# Reshaping a minibinder against Snaclec B2

The surface at issue on Snaclec B2, a venom protein of the viper Macrovipera lebetinus, combines loops with short stretches of helix and strand. It offers aromatic and aliphatic side chains to lean on, along with polar groups and exposed backbone for hydrogen bonding.

The target sequence is: LNCASGWSGYDQHCYKVFDKPKSWADAEKFCKKQTSGGHLVSFHSSEETDFVVKLVSQTLESQILWMGLSKVWNQCDWGWSNGAKLKYKAWAEESYCVYFSSTKKGWRSRACRLLGHFVCKSPA

The 64-residue helical minibinder starts as: SKELLEALKKRIEEAEKSGKLTKEQIEAFKELAKQIEANKLSDESMAEVVNLLMKQIDYLEKQN

In silico complex, binder last:
Amino acid sequence: LNCASGWSGYDQHCYKVFDKPKSWADAEKFCKKQTSGGHLVSFHSSEETDFVVKLVSQTLESQILWMGLSKVWNQCDWGWSNGAKLKYKAWAEESYCVYFSSTKKGWRSRACRLLGHFVCKSPA
Amino acid sequence: SKELLEALKKRIEEAEKSGKLTKEQIEAFKELAKQIEANKLSDESMAEVVNLLMKQIDYLEKQN
Repeated sequence: LNCASGWSGYDQHCYKVFDKPKSWADAEKFCKKQTSGGHLVSFHSSEETDFVVKLVSQTLESQILWMGLSKVWNQCDWGWSNGAKLKYKAWAEESYCVYFSSTKKGWRSRACRLLGHFVCKSPA
Repeated sequence: SKELLEALKKRIEEAEKSGKLTKEQIEAFKELAKQIEANKLSDESMAEVVNLLMKQIDYLEKQN
């Protein structure tokens, strides 16, 4: 696998755990800056989830991991070009984002503005 | 459960027929349903995510 130093490979993708928590939006922006094609981790199978959970356990004790689920959730950040609508939603109603809970071993949701740990995923 | 996932799929179809969401939004929800199905979530996780997505669809339809 052709992953940069410090990144771990799985099934044609590269992953890296970051231990400084960020809001969902900041985490997604951070992943995009880290590498070409970088995004918050998304899980396309339970096997991929197991790999990422194992990877995170090597770095973090217990965690809430922000997830990139699809364009709908990723478009919350991509709405900066339509800032008026995104700002209106952020001012008028709290947006909720999905995370993986290592203690519950499942998907949960919370306000996107809250801080959480995360994993970046990119093509290999 | 499979019942919740099927309810989500039906809700997405209703939203598509309503015409209140963009084609891009509809395709994104369809992709989300596929990702949820592939992960074989527990009943608790399924309820959490499906209910959140149904609320998001409702919100977007009211925004027209």

All structures and effects on binding here are computed, so treat them as plausible guesses rather than measurements. Each trial makes one or two swaps in the working design, the best binder so far. Swaps always refer to the binder, and target residues are marked as such.

Trial 1. Q35E puts a negative charge in the binder's second helix. The starting design has no reliable placement on the target, so the partners of Q35 are unknown. For the Q35E variant, the predicted strength of binding persists. Its placement is just as uncertain, and the starting sequence remains the working design.

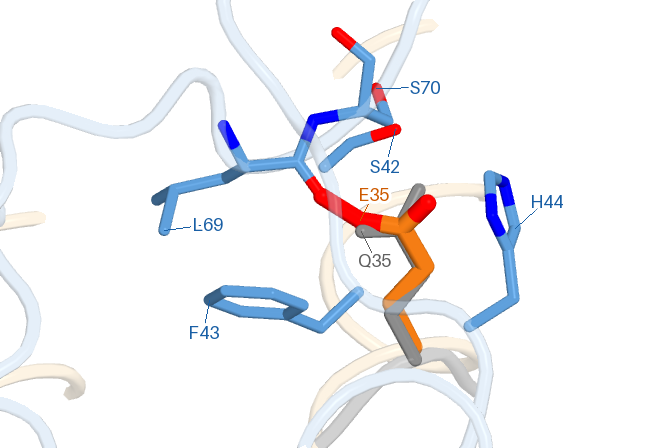
Q35E is shown with the old side chain in gray, the new one in orange, and target residues S42, F43, H44, L69 and S70 in blue. In every panel, a dashed line is a polar contact in that particular model; the discussion ignores those that don't recur across predictions.

Trial 2. Q35I makes the same position hydrophobic, while Y59E trades a ring for an acid in the third helix. Neither old residue has dependable contacts. Following these swaps, the modelled complex shows essentially unchanged binding. No clear pose emerges, and neither swap is kept.

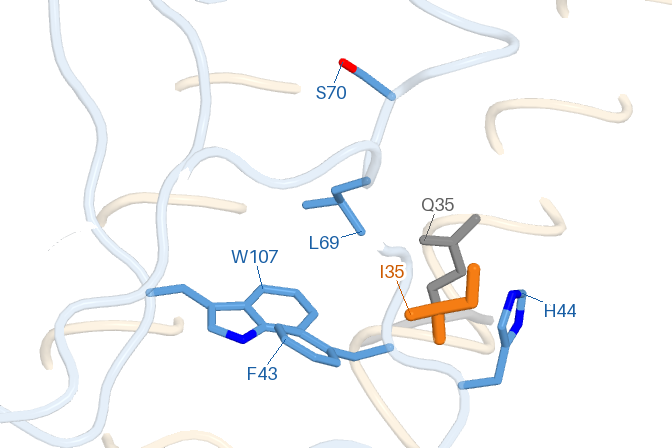
Q35I is shown with target residues F43, H44, L69, S70 and W107.

Trial 3. A38S adds a hydroxyl near the end of the second helix, where the alanine has no known partner. Set against the working design, the variant is predicted to bind about equally well. Its position on the target stays unresolved, and alanine remains.

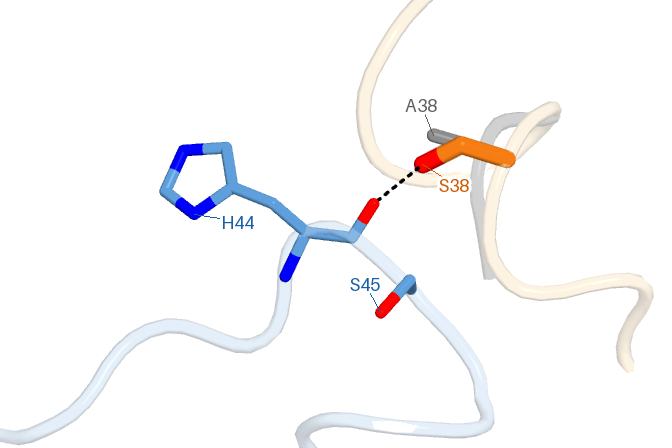
A38S appears beside target H44 and S45.

Trial 4. L41D replaces a leucine of unknown contacts in the loop between the second and third helices. If the binder undergoes this swap, its complex is expected to form less readily. Losing a hydrophobic side chain may be the cost, though there is no trustworthy pose to confirm it. Leucine stays.

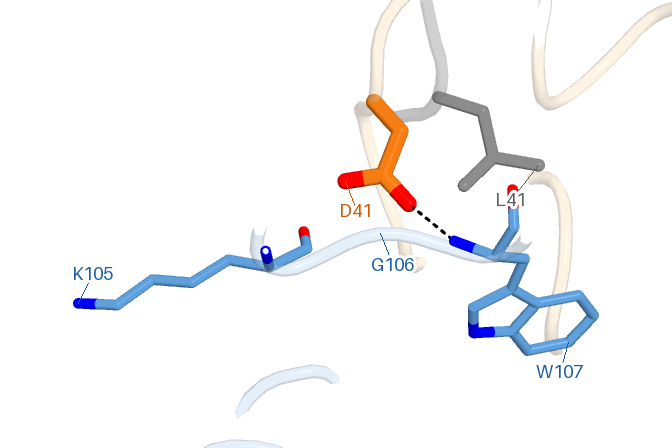
L41D is shown with target K105, G106 and W107, the old binder laid onto the new pose.

Trial 5. Q35M in the second helix comes with E48H, which removes an acid from the third. The old contacts are again undefined. For this variant, computed binding strength holds about level. The binder still finds no convincing site, and both swaps are dropped.

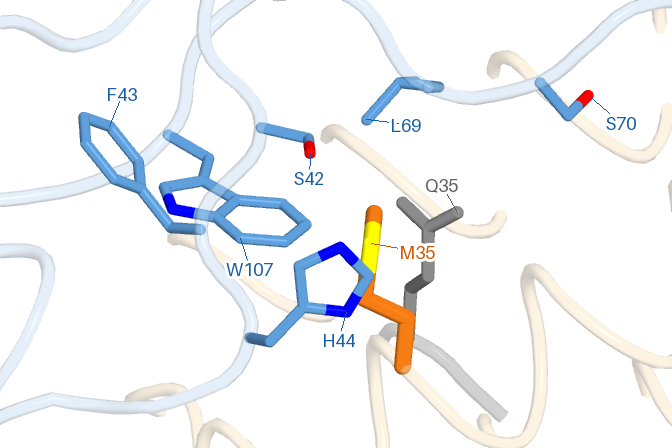
Q35M is shown among target residues including F43, H44, L69 and W107.

Trial 6. L32D puts a charge in the second helix, and S45F puts a ring in the third. Neither old residue can be assigned a partner. Following the pair, the complex shows impaired binding in the prediction. With no settled pose and two simultaneous changes, the cause is unclear, and neither is kept.

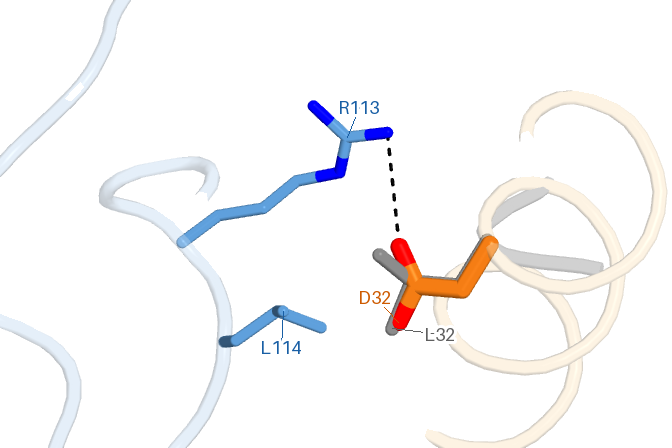
L32D is shown with target R113 and L114, the old binder overlaid on the new pose.

Trial 7. L32A and A38G shrink two residues of the second helix, both without established contacts. Against the working design, the variant's predicted binding is superior. A credible pose appears, with binder A32 resting on target L69 and the backbone of binder G38 hydrogen bonding to that of target S46. Less bulk may let the helix approach more closely, although this trial cannot divide the credit. Both swaps are carried forward.

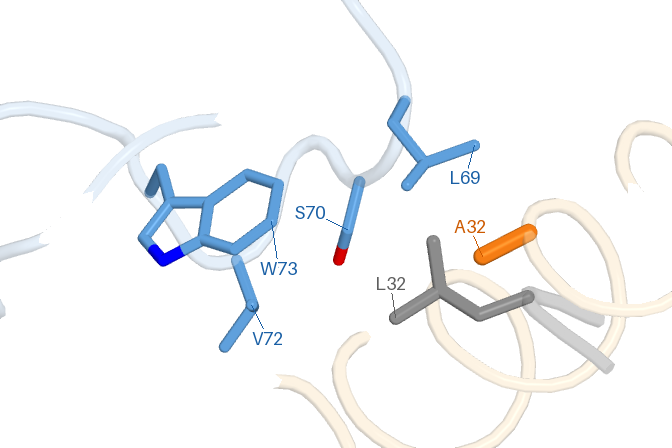
L32A is shown with target L69, S70, V72 and W73.

Trial 8. A28S adds a hydroxyl to a second-helix alanine that lies against target V72. With this swap, the complex is expected to form more readily. The serine hydrogen bonds to the backbone of target K71, and binder Q35 gains a bond to the backbone of target G68. A small polar group probably suits the exposed backbone of this target loop. A28S joins the working design.

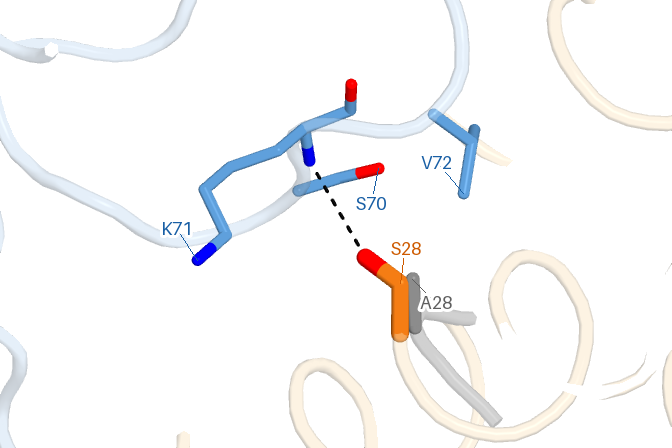
A28S appears beside target S70, K71 and V72.

Trial 9. L52F enlarges a third-helix leucine that touches target Y96. For the L52F variant, the predicted strength of binding shrinks. The ring reaches target Y96, C97 and V98, but binder V49 loses target V98, and binder Q35 and Q56 lose hydrogen bonds to the backbone at target G68 and Y96. The extra bulk seems to displace its neighbors, and leucine stays.

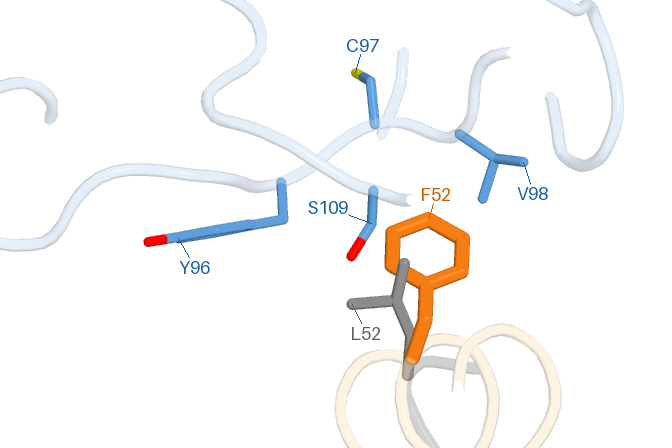
L52F is shown with target Y96, C97, V98 and S109.

Trial 10. L60F puts a ring farther along that helix, where leucine meets target V72. Following the swap, the modelled complex shows impaired binding. Phenylalanine touches target V72 and W73, yet binder S28 and Q56 lose their bonds to the target backbone. The added hydrophobic contact apparently fails to repay those losses, and the swap is dropped.

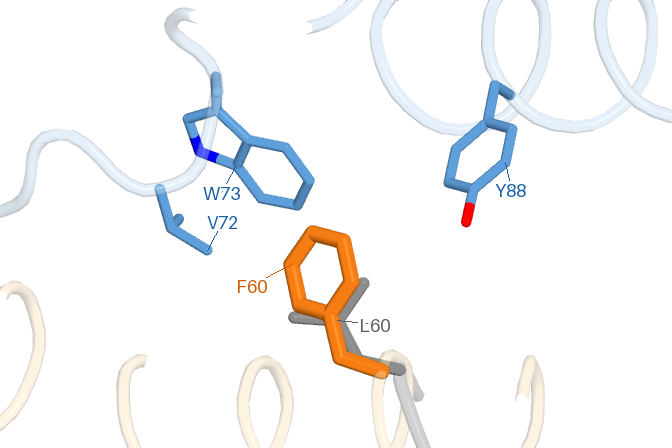
L60F is shown with target V72, W73 and Y88.

Trial 11. Q56M replaces a third-helix glutamine that leans on target W73 and hydrogen bonds to the backbone of target Y96. Compared with the working design, the variant's computed binding is inferior. Methionine nestles against target V72, W73 and W78 but cannot replace the amide's bond. The bonds from binder S28 and Q35 to target K71 and G68 also disappear, which may add to the cost. Glutamine stays.

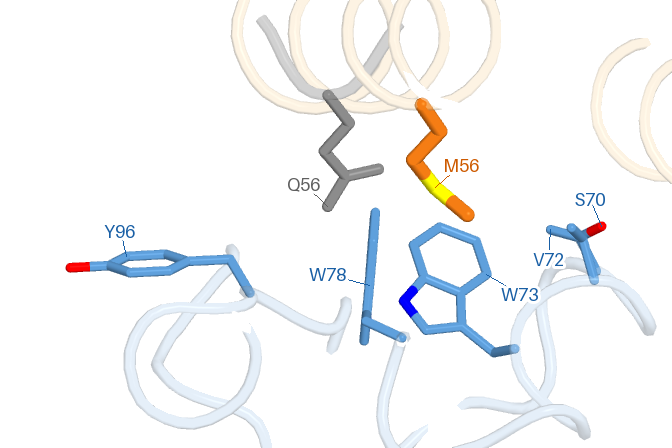
Q56M is shown among target S70, V72, W73, W78 and Y96.

Trial 12. E31D shortens a second-helix acid that touches and hydrogen bonds to target H44. If the binder takes this swap, the complex is predicted to form more readily. Aspartate makes the same contacts, so these do not explain the gain, though a shorter chain may give up less freedom on binding. E31D is carried forward.

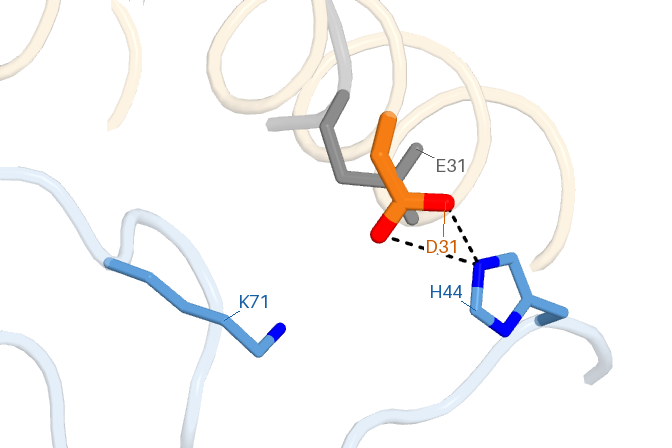
E31D appears with target H44 and K71.

Trial 13. E24K reverses a second-helix charge that has no steady partner, while D31E lengthens the acid bonded to target H44. For this variant, modelled binding strength falls. Binder K24 finds no lasting contact, and E31 only grazes target H44. Binder Q25 shifts from target V72 to Q75, and binder G38 loses its backbone bond. The result fits a preference for aspartate at 31, though the lysine may contribute. Neither swap is kept.

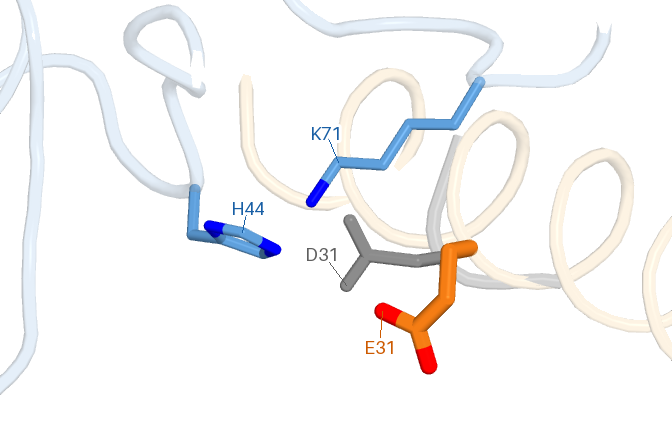
D31E appears with target H44 and K71.

Trial 14. E24L makes that same unengaged glutamate hydrophobic. Following the swap, the complex shows weaker predicted binding. Leucine merely brushes target D77. Despite new contacts with target tryptophans elsewhere, binder Q25 leaves target V72 and binder E48 loses its salt bridge to target R108, perhaps through a shift of the whole binder. Glutamate stays.

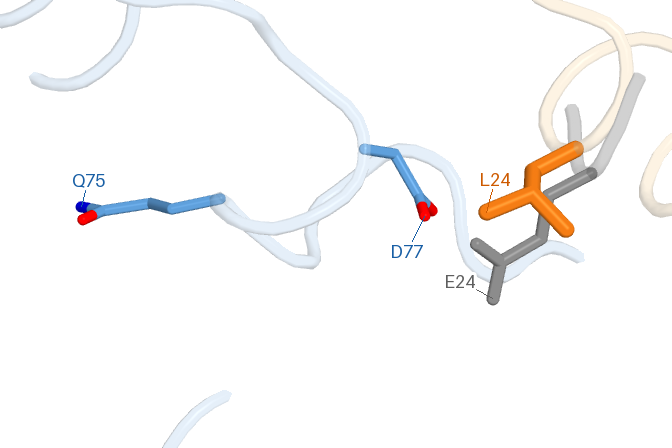
E24L is shown with target Q75 and D77.

Trial 15. G38A restores a methyl group where the binder's backbone bonds to target S46. Set against the working design, the variant is practically indistinguishable in predicted binding. Alanine keeps the bond and also touches target H44. Glycine thus looks dispensable, which suggests that L32A mattered more in trial 7. The working design keeps G38.

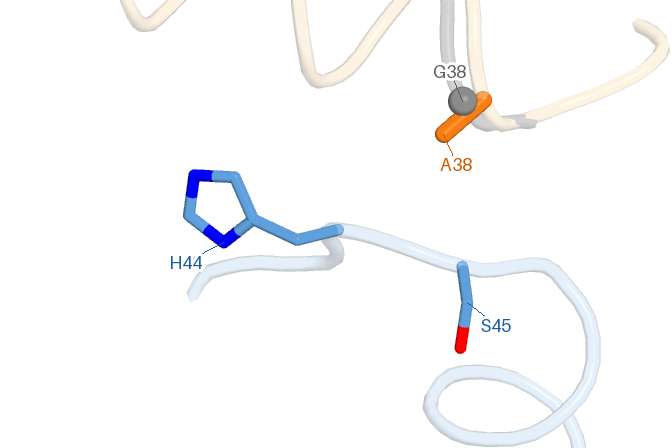
G38A appears beside target H44 and S45.

Trial 16. Q56M returns in a binder that now carries D31, where the glutamine touches target W73 and hydrogen bonds to target S70. With this swap, the complex is expected to form about as readily. Methionine contacts target V72, W73 and W91, while binder Q35 again loses its bond to target G68. Binder S28 keeps its bond this time, which may explain the milder outcome than in trial 11. The swap is not adopted.

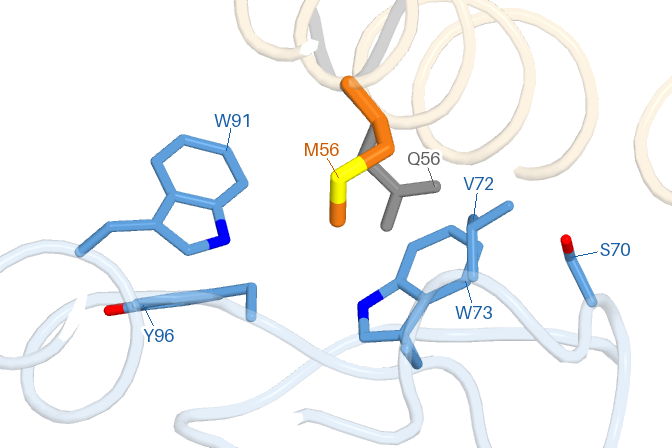
Q56M is shown among target S70, V72, W73, W91 and Y96.

The best design overall comes from trial 12 and carries A28S, E31D, L32A and A38G. It is predicted to bind far better than the start, with moderate confidence in its modelled interface.

Its sequence is: SKELLEALKKRIEEAEKSGKLTKEQIESFKDAAKQIEGNKLSDESMAEVVNLLMKQIDYLEKQN

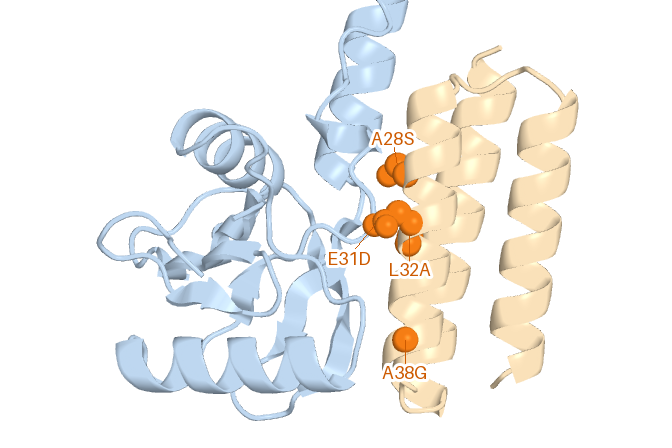
The final complex shows the target in pale blue and the binder in pale orange, with side chains that differ from the start as orange spheres.

Against this target, the predictions favor a second helix with compact side chains facing the loops: serine at 28 for the backbone of target K71, aspartate at 31 for target H44, and alanine at 32 against target L69. Either glycine or alanine at 38 supports the backbone bond to target S46. The amides of binder Q35 and N39 add hydrogen bonds to the target backbone, though neither is tested once a pose exists.

The binder's loop and third helix supply much of the hydrophobic contact. Binder L41 and V49 meet target W107, binder L52 meets target Y96, and binder L60 meets target V72 and W78. Alongside them, binder E44 and E48 pair with target R108, and glutamine at 56 does at least as well as methionine. The predictions argue against phenylalanine at 52 or 60, aspartate at 41 and leucine at 24. More broadly, they favor preserving the hydrogen bonds and salt bridges over trading them for extra hydrophobic contact.